Nanobody design against an archaeal RNA-binding protein

The target was an RNA-binding protein from Archaea, possibly a single domain of it.

Target sequence: MRGARKMRIARRMASQSPTIRIGKAGITQGLVDEVSKQLDKRRVVKLRVLKSFLAEKTVEDVAADLARKTGSTLVEVRGHTFVLYRRRRLARRSK

Starting nanobody, numbered sequentially along the chain: QVQLQESGGGLVQPGGSLRLSCAASGTTISNRVMGWYRQAPGKERELVASIYGLDQTRYAESVEGRFTISRDNVKNTLYLQMNSLKPEDTAMYYCRDYTTQSWGQGTQVTVSS

This is the structural model for those sequences.
Amino acid sequence: MRGARKMRIARRMASQSPTIRIGKAGITQGLVDEVSKQLDKRRVVKLRVLKSFLAEKTVEDVAADLARKTGSTLVEVRGHTFVLYRRRRLARRSK
Amino acid sequence: QVQLQESGGGLVQPGGSLRLSCAASGTTISNRVMGWYRQAPGKERELVASIYGLDQTRYAESVEGRFTISRDNVKNTLYLQMNSLKPEDTAMYYCRDYTTQSWGQGTQVTVSS
């Protein structure tokens, strides 16, 4: 039963096209903001890392950096794609 | 200031087994993306196995079925169980924390008759 919830998430995402591509600019603040917006809306996001960005890094390197910057969890790696998951965050401080 | 220290390497005959350990300090390793790499003389460093959220794992084709990556969150230690070792597994093995891009010093594995 280990990983059953992760496997359901992975299966759903395996058939989807990546919604965000990571290219030569790498992980910019704009990318972090867009990924966070999608995680807030959908809890999951699938990304593809363009081969040119992977010259000296692995997909794990890119995914770990983005997961840390968005407070999300890496739940799948396939080829040059990965899936991040984040539970719905508590509302930000408001007055 | 993550610090990683590998151990458990050694000389072993073909078909043998070893378990590598990577003791981490400066962070807890639960749910972090971590991995084992190896580098044989004259070759580039290559990914052997990785572990990430909810203990999902990924393996190089050359080791799948023979090697198992795992971690003990209480001991804050990453493991690589290597079974059915072959001479081509001879390499320096490195632990990596992907979040900080930290490496350990490496531990040598030599598989020889």

All structures and binding outcomes here came from computation rather than experiment.

The first step changed the nanobody's Val33 to Ile and Asp55 to Glu. Val33, in CDR1, had packed against target Glu60, Ala64 and Leu74, while Asp55, in CDR2, had no steady contact. Applied to the starting design, the pair was predicted to disfavor binding, so that design remained the template, the best so far. Ile33 lost Glu60, and Glu55 found no partner. The nanobody's Gln56 gained packing on target Glu76, but its Tyr52 and Gly53 lost hydrogen bonds to the target backbone, which may explain the decline.

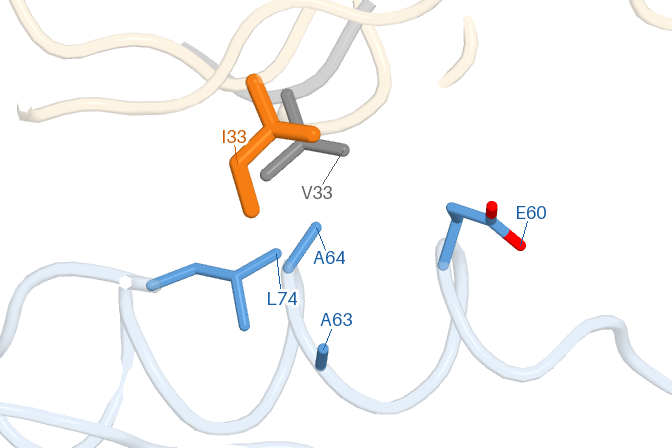
Val33 to Ile near target Glu60, Ala63, Ala64 and Leu74, with the old side chain gray, the new one orange and target residues blue. Only one of the repeated predictions is pictured each time, with dashes for its possible hydrogen bonds; only those that persist from model to model count as bonds in the text.

The second step paired Val33 to Ile with Tyr98 to Phe in CDR3, where the tyrosine had rested on target Glu60 and Asp61. Calculations indicated that these replacements favored complex formation, and the variant became the template. Both new residues kept their predecessors' contacts, although the nanobody's Thr99 stopped packing on target Arg68. Slightly more hydrophobic side chains may have suited the patch around target Ala64, but neither replacement could be credited alone.

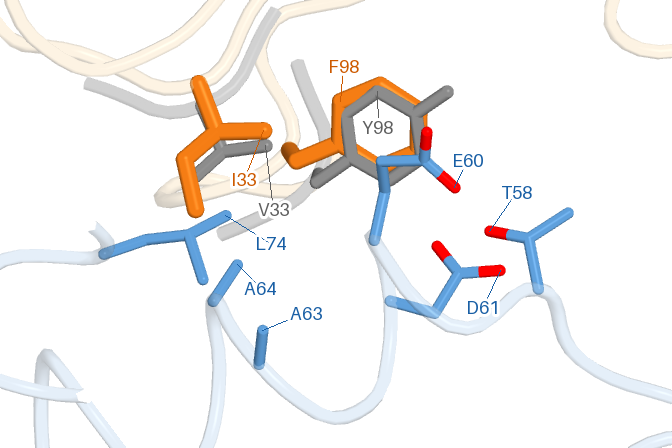
Val33 to Ile and Tyr98 to Phe near target Glu60, Asp61, Ala64 and Leu74.

The third step changed Gly53 to Arg in CDR2 and Arg96 to Tyr in CDR3. The glycine had only grazed target Leu74, and the arginine had formed a salt bridge with target Asp61. The pair made for a worse predicted binder and was dropped. Arg53 reached target Met7 and Ala10 and bridged to Glu76, while Tyr96 merely brushed Ala64. The nanobody shifted, carrying its Ile33 from target Glu60 and Ala64 toward Val75 and Glu76. The new salt bridge apparently did not make up for the old one and the displaced packing.

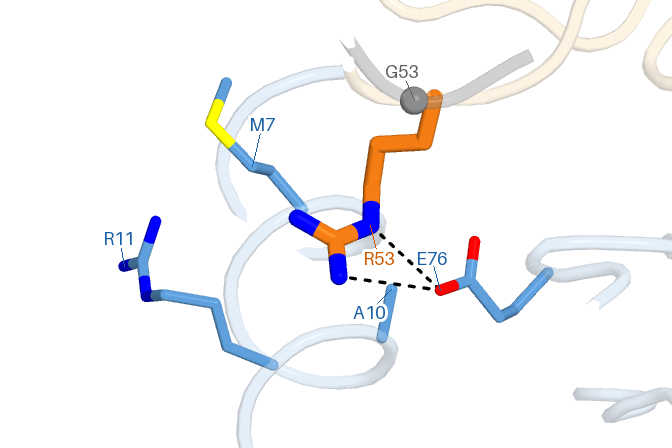
Gly53 to Arg near target Met7, Ala10 and Glu76, with the old binder laid onto the new pose.

The fourth step combined Asn31 to Arg in CDR1 with Arg58 to Gln in CDR2. Asn31 had lightly touched target Lys6, whereas Arg58 had formed a salt bridge with target Glu60 and packed on Val77. The variant was expected to bind far less strongly than the template and was discarded. It could not be placed reliably on the target. Glutamine has no charge to offer Glu60, a plausible cause, though Arg31 may also have been repelled by nearby basic target residues.

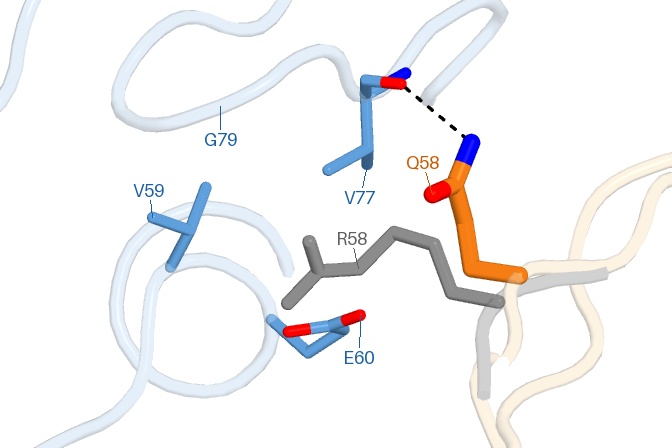
Arg58 to Gln near target Val59, Glu60, Val77 and Gly79.

The fifth step changed Arg58 to Tyr and Arg96 to Phe, at the positions that had paired with target Glu60 and Asp61. Applied to the template, these replacements strongly disfavored predicted binding and were not kept. No dependable model of the complex emerged. Aromatic rings probably left the adjacent target carboxylates without the positive partners they needed.

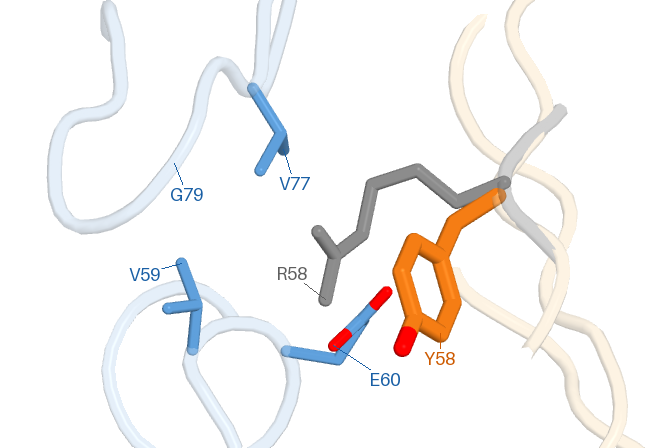
Arg58 to Tyr near target Glu60 and Val77, with the variant laid onto the earlier pose.

The sixth step changed Gln56 to Phe in CDR2 and Phe98 to His. In the template, Gln56 had packed on target Met7 and hydrogen-bonded to Glu76 and the Val75 backbone, and Phe98 had lain against target Glu60 and Asp61. Calculations indicated that the pair disfavored complex formation, so the template stood. Phe56 packed on target Lys6 and Val75 without hydrogen bonds. His98 stayed on Glu60 and hydrogen-bonded to Asp61, while the framework's Leu47 lost target Thr58. Either the lost polar contacts at 56 or the smaller, more polar ring at 98 could have been responsible.

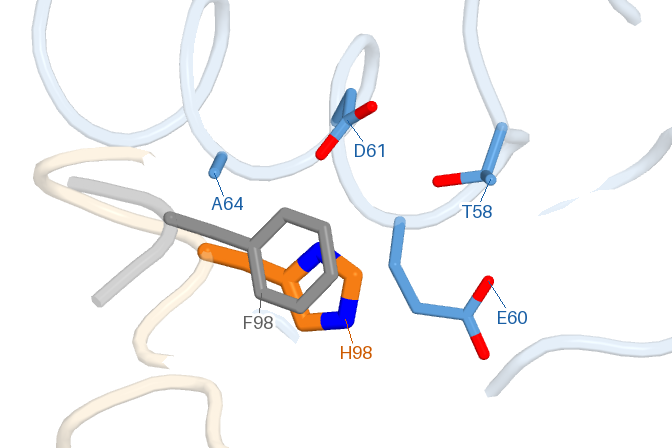
Phe98 to His near target Thr58, Glu60, Asp61 and Ala64.

The seventh step joined Arg58 to Tyr with Thr99 to Asp in CDR3. Arg58 had engaged target Glu60 and Val77, and the Thr99 backbone had hydrogen-bonded to target Arg68. The result was a much worse predicted binder, which was set aside. Its position on the target was uncertain. Every variant lacking Arg58 had now fared this way, whatever the accompanying replacement, suggesting that the salt bridge to Glu60 anchored the complex.

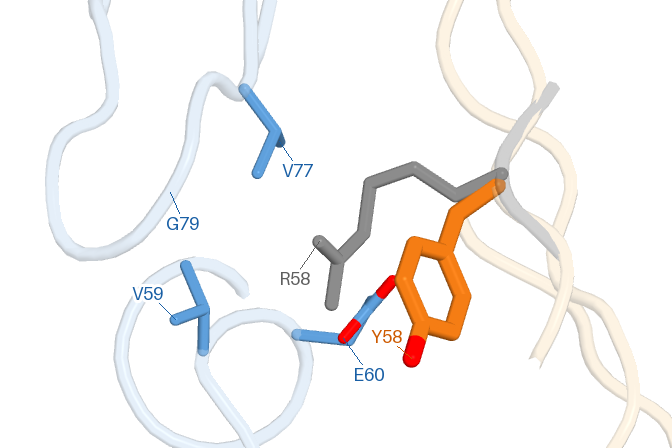
Arg58 to Tyr beside target Val59, Glu60, Val77 and Gly79, with the variant laid onto the earlier pose.

The eighth step changed Gly53 to Trp and Gln56 to His. Gly53 had sat just within reach of target Leu74, and Gln56 had contacted target Met7, Val75 and Glu76. The variant was modelled as binding far less strongly than the template and was dropped. The prediction settled on no trustworthy arrangement. As with arginine earlier, a large side chain at 53 may have lacked room beside the target strand, although His56 could have contributed.

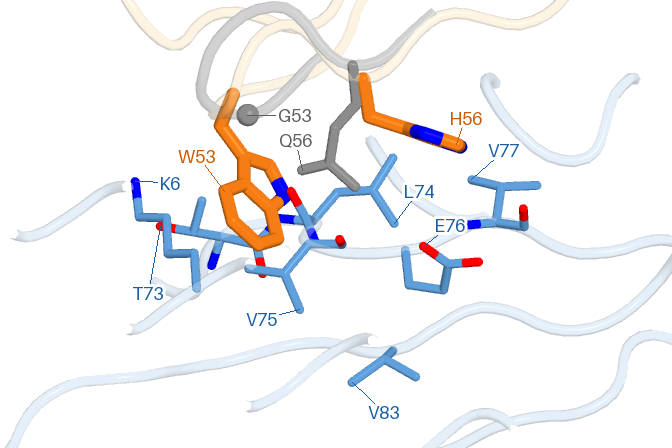
Gly53 to Trp and Gln56 to His near target Lys6 and Thr73 through Val77, with the variant laid onto the earlier pose.

The ninth step changed Tyr52 to Phe and Leu54 to Val, both in CDR2. Tyr52 had lain along the target strand from Leu74 to Val77, hydrogen-bonding to the Val77 backbone, and Leu54 had touched target Gly3. Applied to the template, the pair was about neutral for predicted binding and was not adopted. Phe52 kept the packing without the hydrogen bond, and Val54 still met Gly3. The ring therefore seemed to matter more than its hydroxyl.

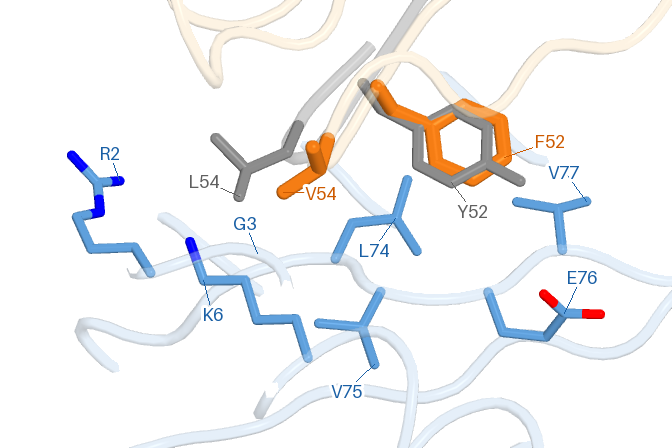
Tyr52 to Phe and Leu54 to Val near target Gly3 and Leu74 through Val77.

The tenth step changed Thr100 to Glu and Gln101 to Lys, at CDR3 positions with no lasting target contact. Calculations indicated that the pair favored complex formation, and this variant became the template. Neither new residue engaged the target, but the neighboring Thr99 regained its packing on target Arg68. An indirect effect on the loop's shape was possible, though the contacts did not really explain the gain.

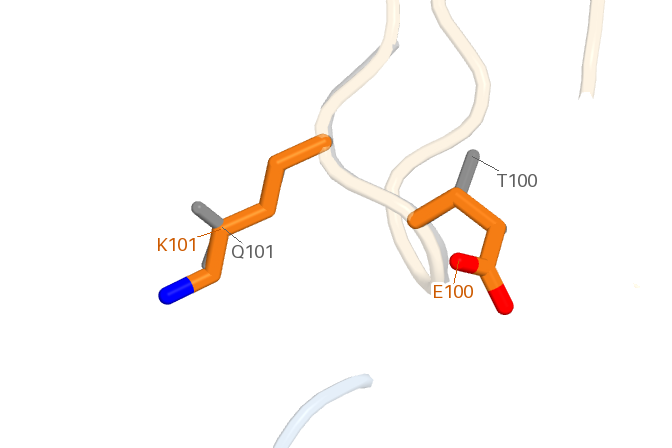
Thr100 to Glu and Gln101 to Lys, with no target residue close enough to be drawn.

The eleventh step changed Ile33 to Ala and Ser50 to Asp. Ile33 had packed against target Glu60, Ala63, Ala64 and Leu74, and Ser50, in CDR2, had touched and hydrogen-bonded to Glu60. These replacements made for a far worse predicted binder and were discarded. No reliable binding mode was found. Alanine probably left a gap over the hydrophobic patch, and aspartate would have set a negative charge against Glu60; either might have sufficed.

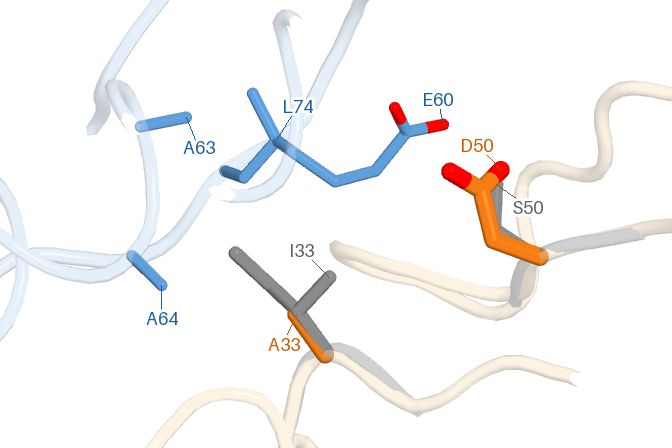
Ile33 to Ala and Ser50 to Asp near target Glu60, Ala64 and Leu74, with the variant laid onto the earlier pose.

The twelfth step changed Ser50 to Gly and Arg96 to His, at the sites of a hydrogen bond to target Glu60 and the salt bridge to target Asp61. The variant was expected to bind much less strongly than the template, which was retained. Neither new residue held a steady contact. The nanobody's Tyr52 moved from target Val75 to Glu60, its Ile33 lost target Ala63, and its Leu47 lost target Thr58. Glycine lacks a hydroxyl and histidine is short and mostly uncharged, so the hold on the acidic pair probably loosened.

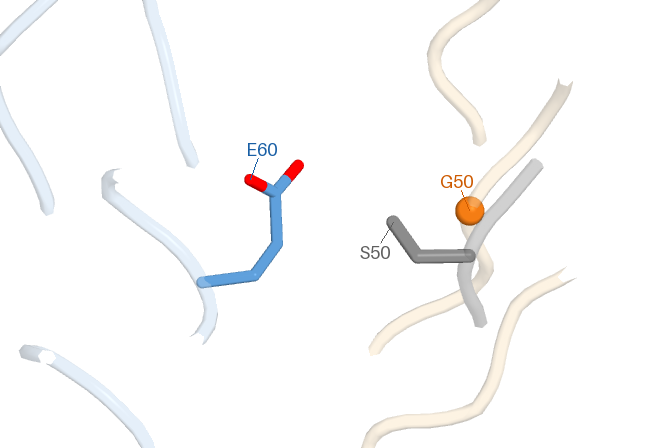
Ser50 to Gly beside target Glu60.

The thirteenth step changed Ser30 to Glu and Asn31 to Glu in CDR1. Ser30 had made no steady contact, and Asn31 had skimmed target Thr73. Applied to the template, the pair favored predicted binding and was carried forward as the new template. Glu31 formed a salt bridge with target Arg87, while Glu30 remained without a partner. That bridge was the likeliest reason, although added negative charge near a basic part of the target may also have helped.

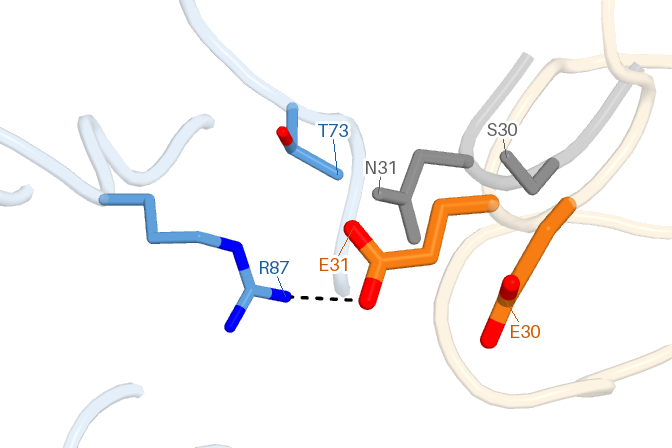
Ser30 to Glu and Asn31 to Glu near target Thr73 and Arg87.

The fourteenth step changed Tyr52 to Trp and Leu54 to Tyr. Tyr52 had covered target Leu74 through Val77, and Leu54 had packed on target Gly3 and Met7. Calculations indicated that the pair disfavored complex formation, and it was not kept. Trp52 preserved the packing but not the hydrogen bond to Val77, and Tyr54 touched target Arg2 and Gly3. The nanobody's Gln56 gained a hydrogen bond to target Glu76, but its Glu31 lost target Arg87. Since Phe52 had managed without the Val77 bond, the extra bulk and the broken salt bridge were likelier causes.

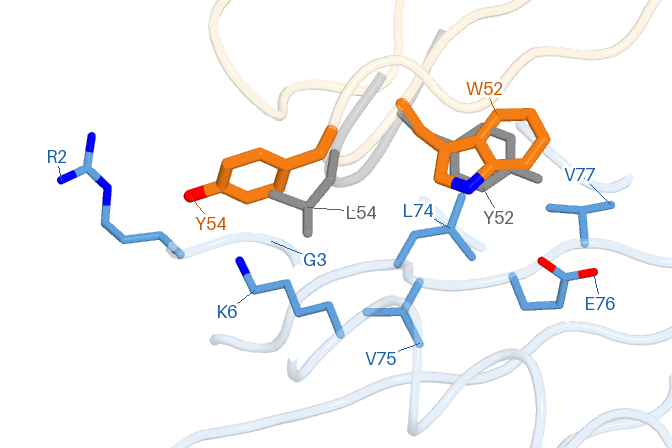
Tyr52 to Trp and Leu54 to Tyr near target Arg2, Gly3 and Leu74 through Val77.

The fifteenth step paired Tyr52 to Phe with Gln56 to Gly. Tyr52 had lain on the target strand as before, while Gln56 had packed on target Met7 and hydrogen-bonded to the Val75 backbone. The pair made for an essentially unchanged predicted binder, and the template stayed. Phe52 again kept the packing, Gly56 had no steady contact, and the nanobody's Thr99 lost target Arg68. Gln56 thus appeared dispensable, hinting that the earlier losses involving that position came from the added rings or the accompanying replacements.

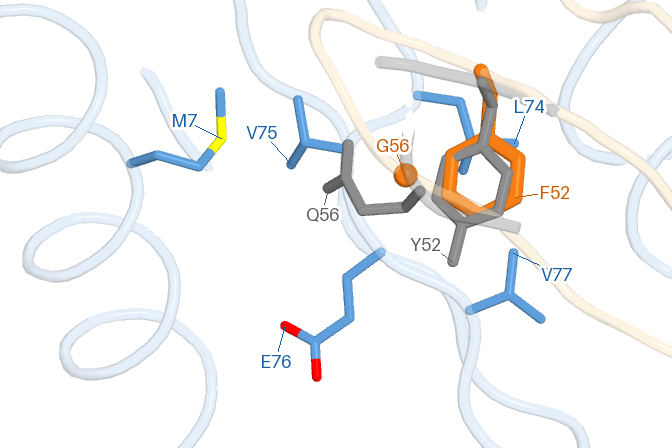
Tyr52 to Phe and Gln56 to Gly near target Met7 and Leu74 through Val77.

The sixteenth step changed Ile33 to Trp and Phe98 to Tyr. Ile33 had rested on target Glu60, Ala63, Ala64 and Leu74, and Phe98 on target Glu60 and Asp61. The variant was predicted to bind far less strongly than the template and was dropped. It yielded no credible docked structure. Because Tyr98 had been accommodated in the starting design, crowding by tryptophan against the target helix was the more probable cause.

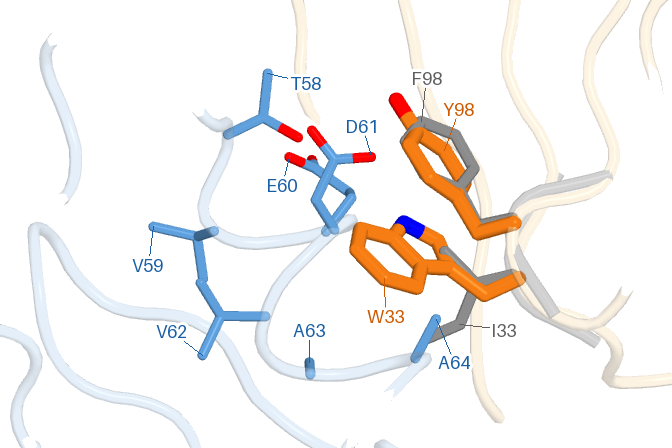
Ile33 to Trp and Phe98 to Tyr near target Glu60, Asp61, Ala63 and Ala64, with the variant laid onto the earlier pose.

The best design overall was the template from the thirteenth step, carrying Ser30 to Glu, Asn31 to Glu, Val33 to Ile, Tyr98 to Phe, Thr100 to Glu and Gln101 to Lys. Its predicted binding was far better than that of the start, and its interface was modelled with confidence.

Final sequence: QVQLQESGGGLVQPGGSLRLSCAASGTTIEERIMGWYRQAPGKERELVASIYGLDQTRYAESVEGRFTISRDNVKNTLYLQMNSLKPEDTAMYYCRDFTEKSWGQGTQVTVSS

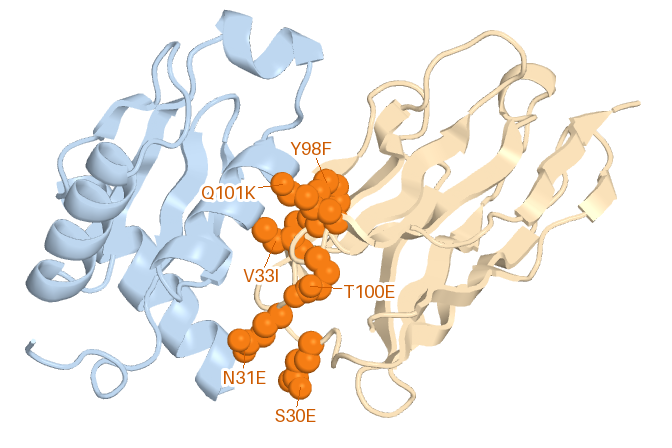
The whole final complex, with the target pale blue, the nanobody pale orange and the side chains that differ from the start as orange spheres.

The predictions favored a nanobody that met the target's acidic Glu60 and Asp61 with Arg58, Arg96 and the small hydroxyl side chain of Ser50. Around these, they favored medium-sized aliphatic packing from Ile33 on target Ala63, Ala64 and Leu74, and Phe98 against the acidic pair. Along the target strand from Leu74 to Val77, they favored Tyr or Phe at nanobody position 52 and glycine at 53, whose backbone hydrogen-bonded to Leu74. At the rim, they favored Glu31 facing target Arg87, while position 54 tolerated valine and position 56 glycine.

The predictions argued against removing either arginine, replacing Ser50 with an acid or glycine, putting alanine or tryptophan at 33, and adding bulk at positions 52 to 54. Because all replacements came in pairs, each single-position preference remained an inference.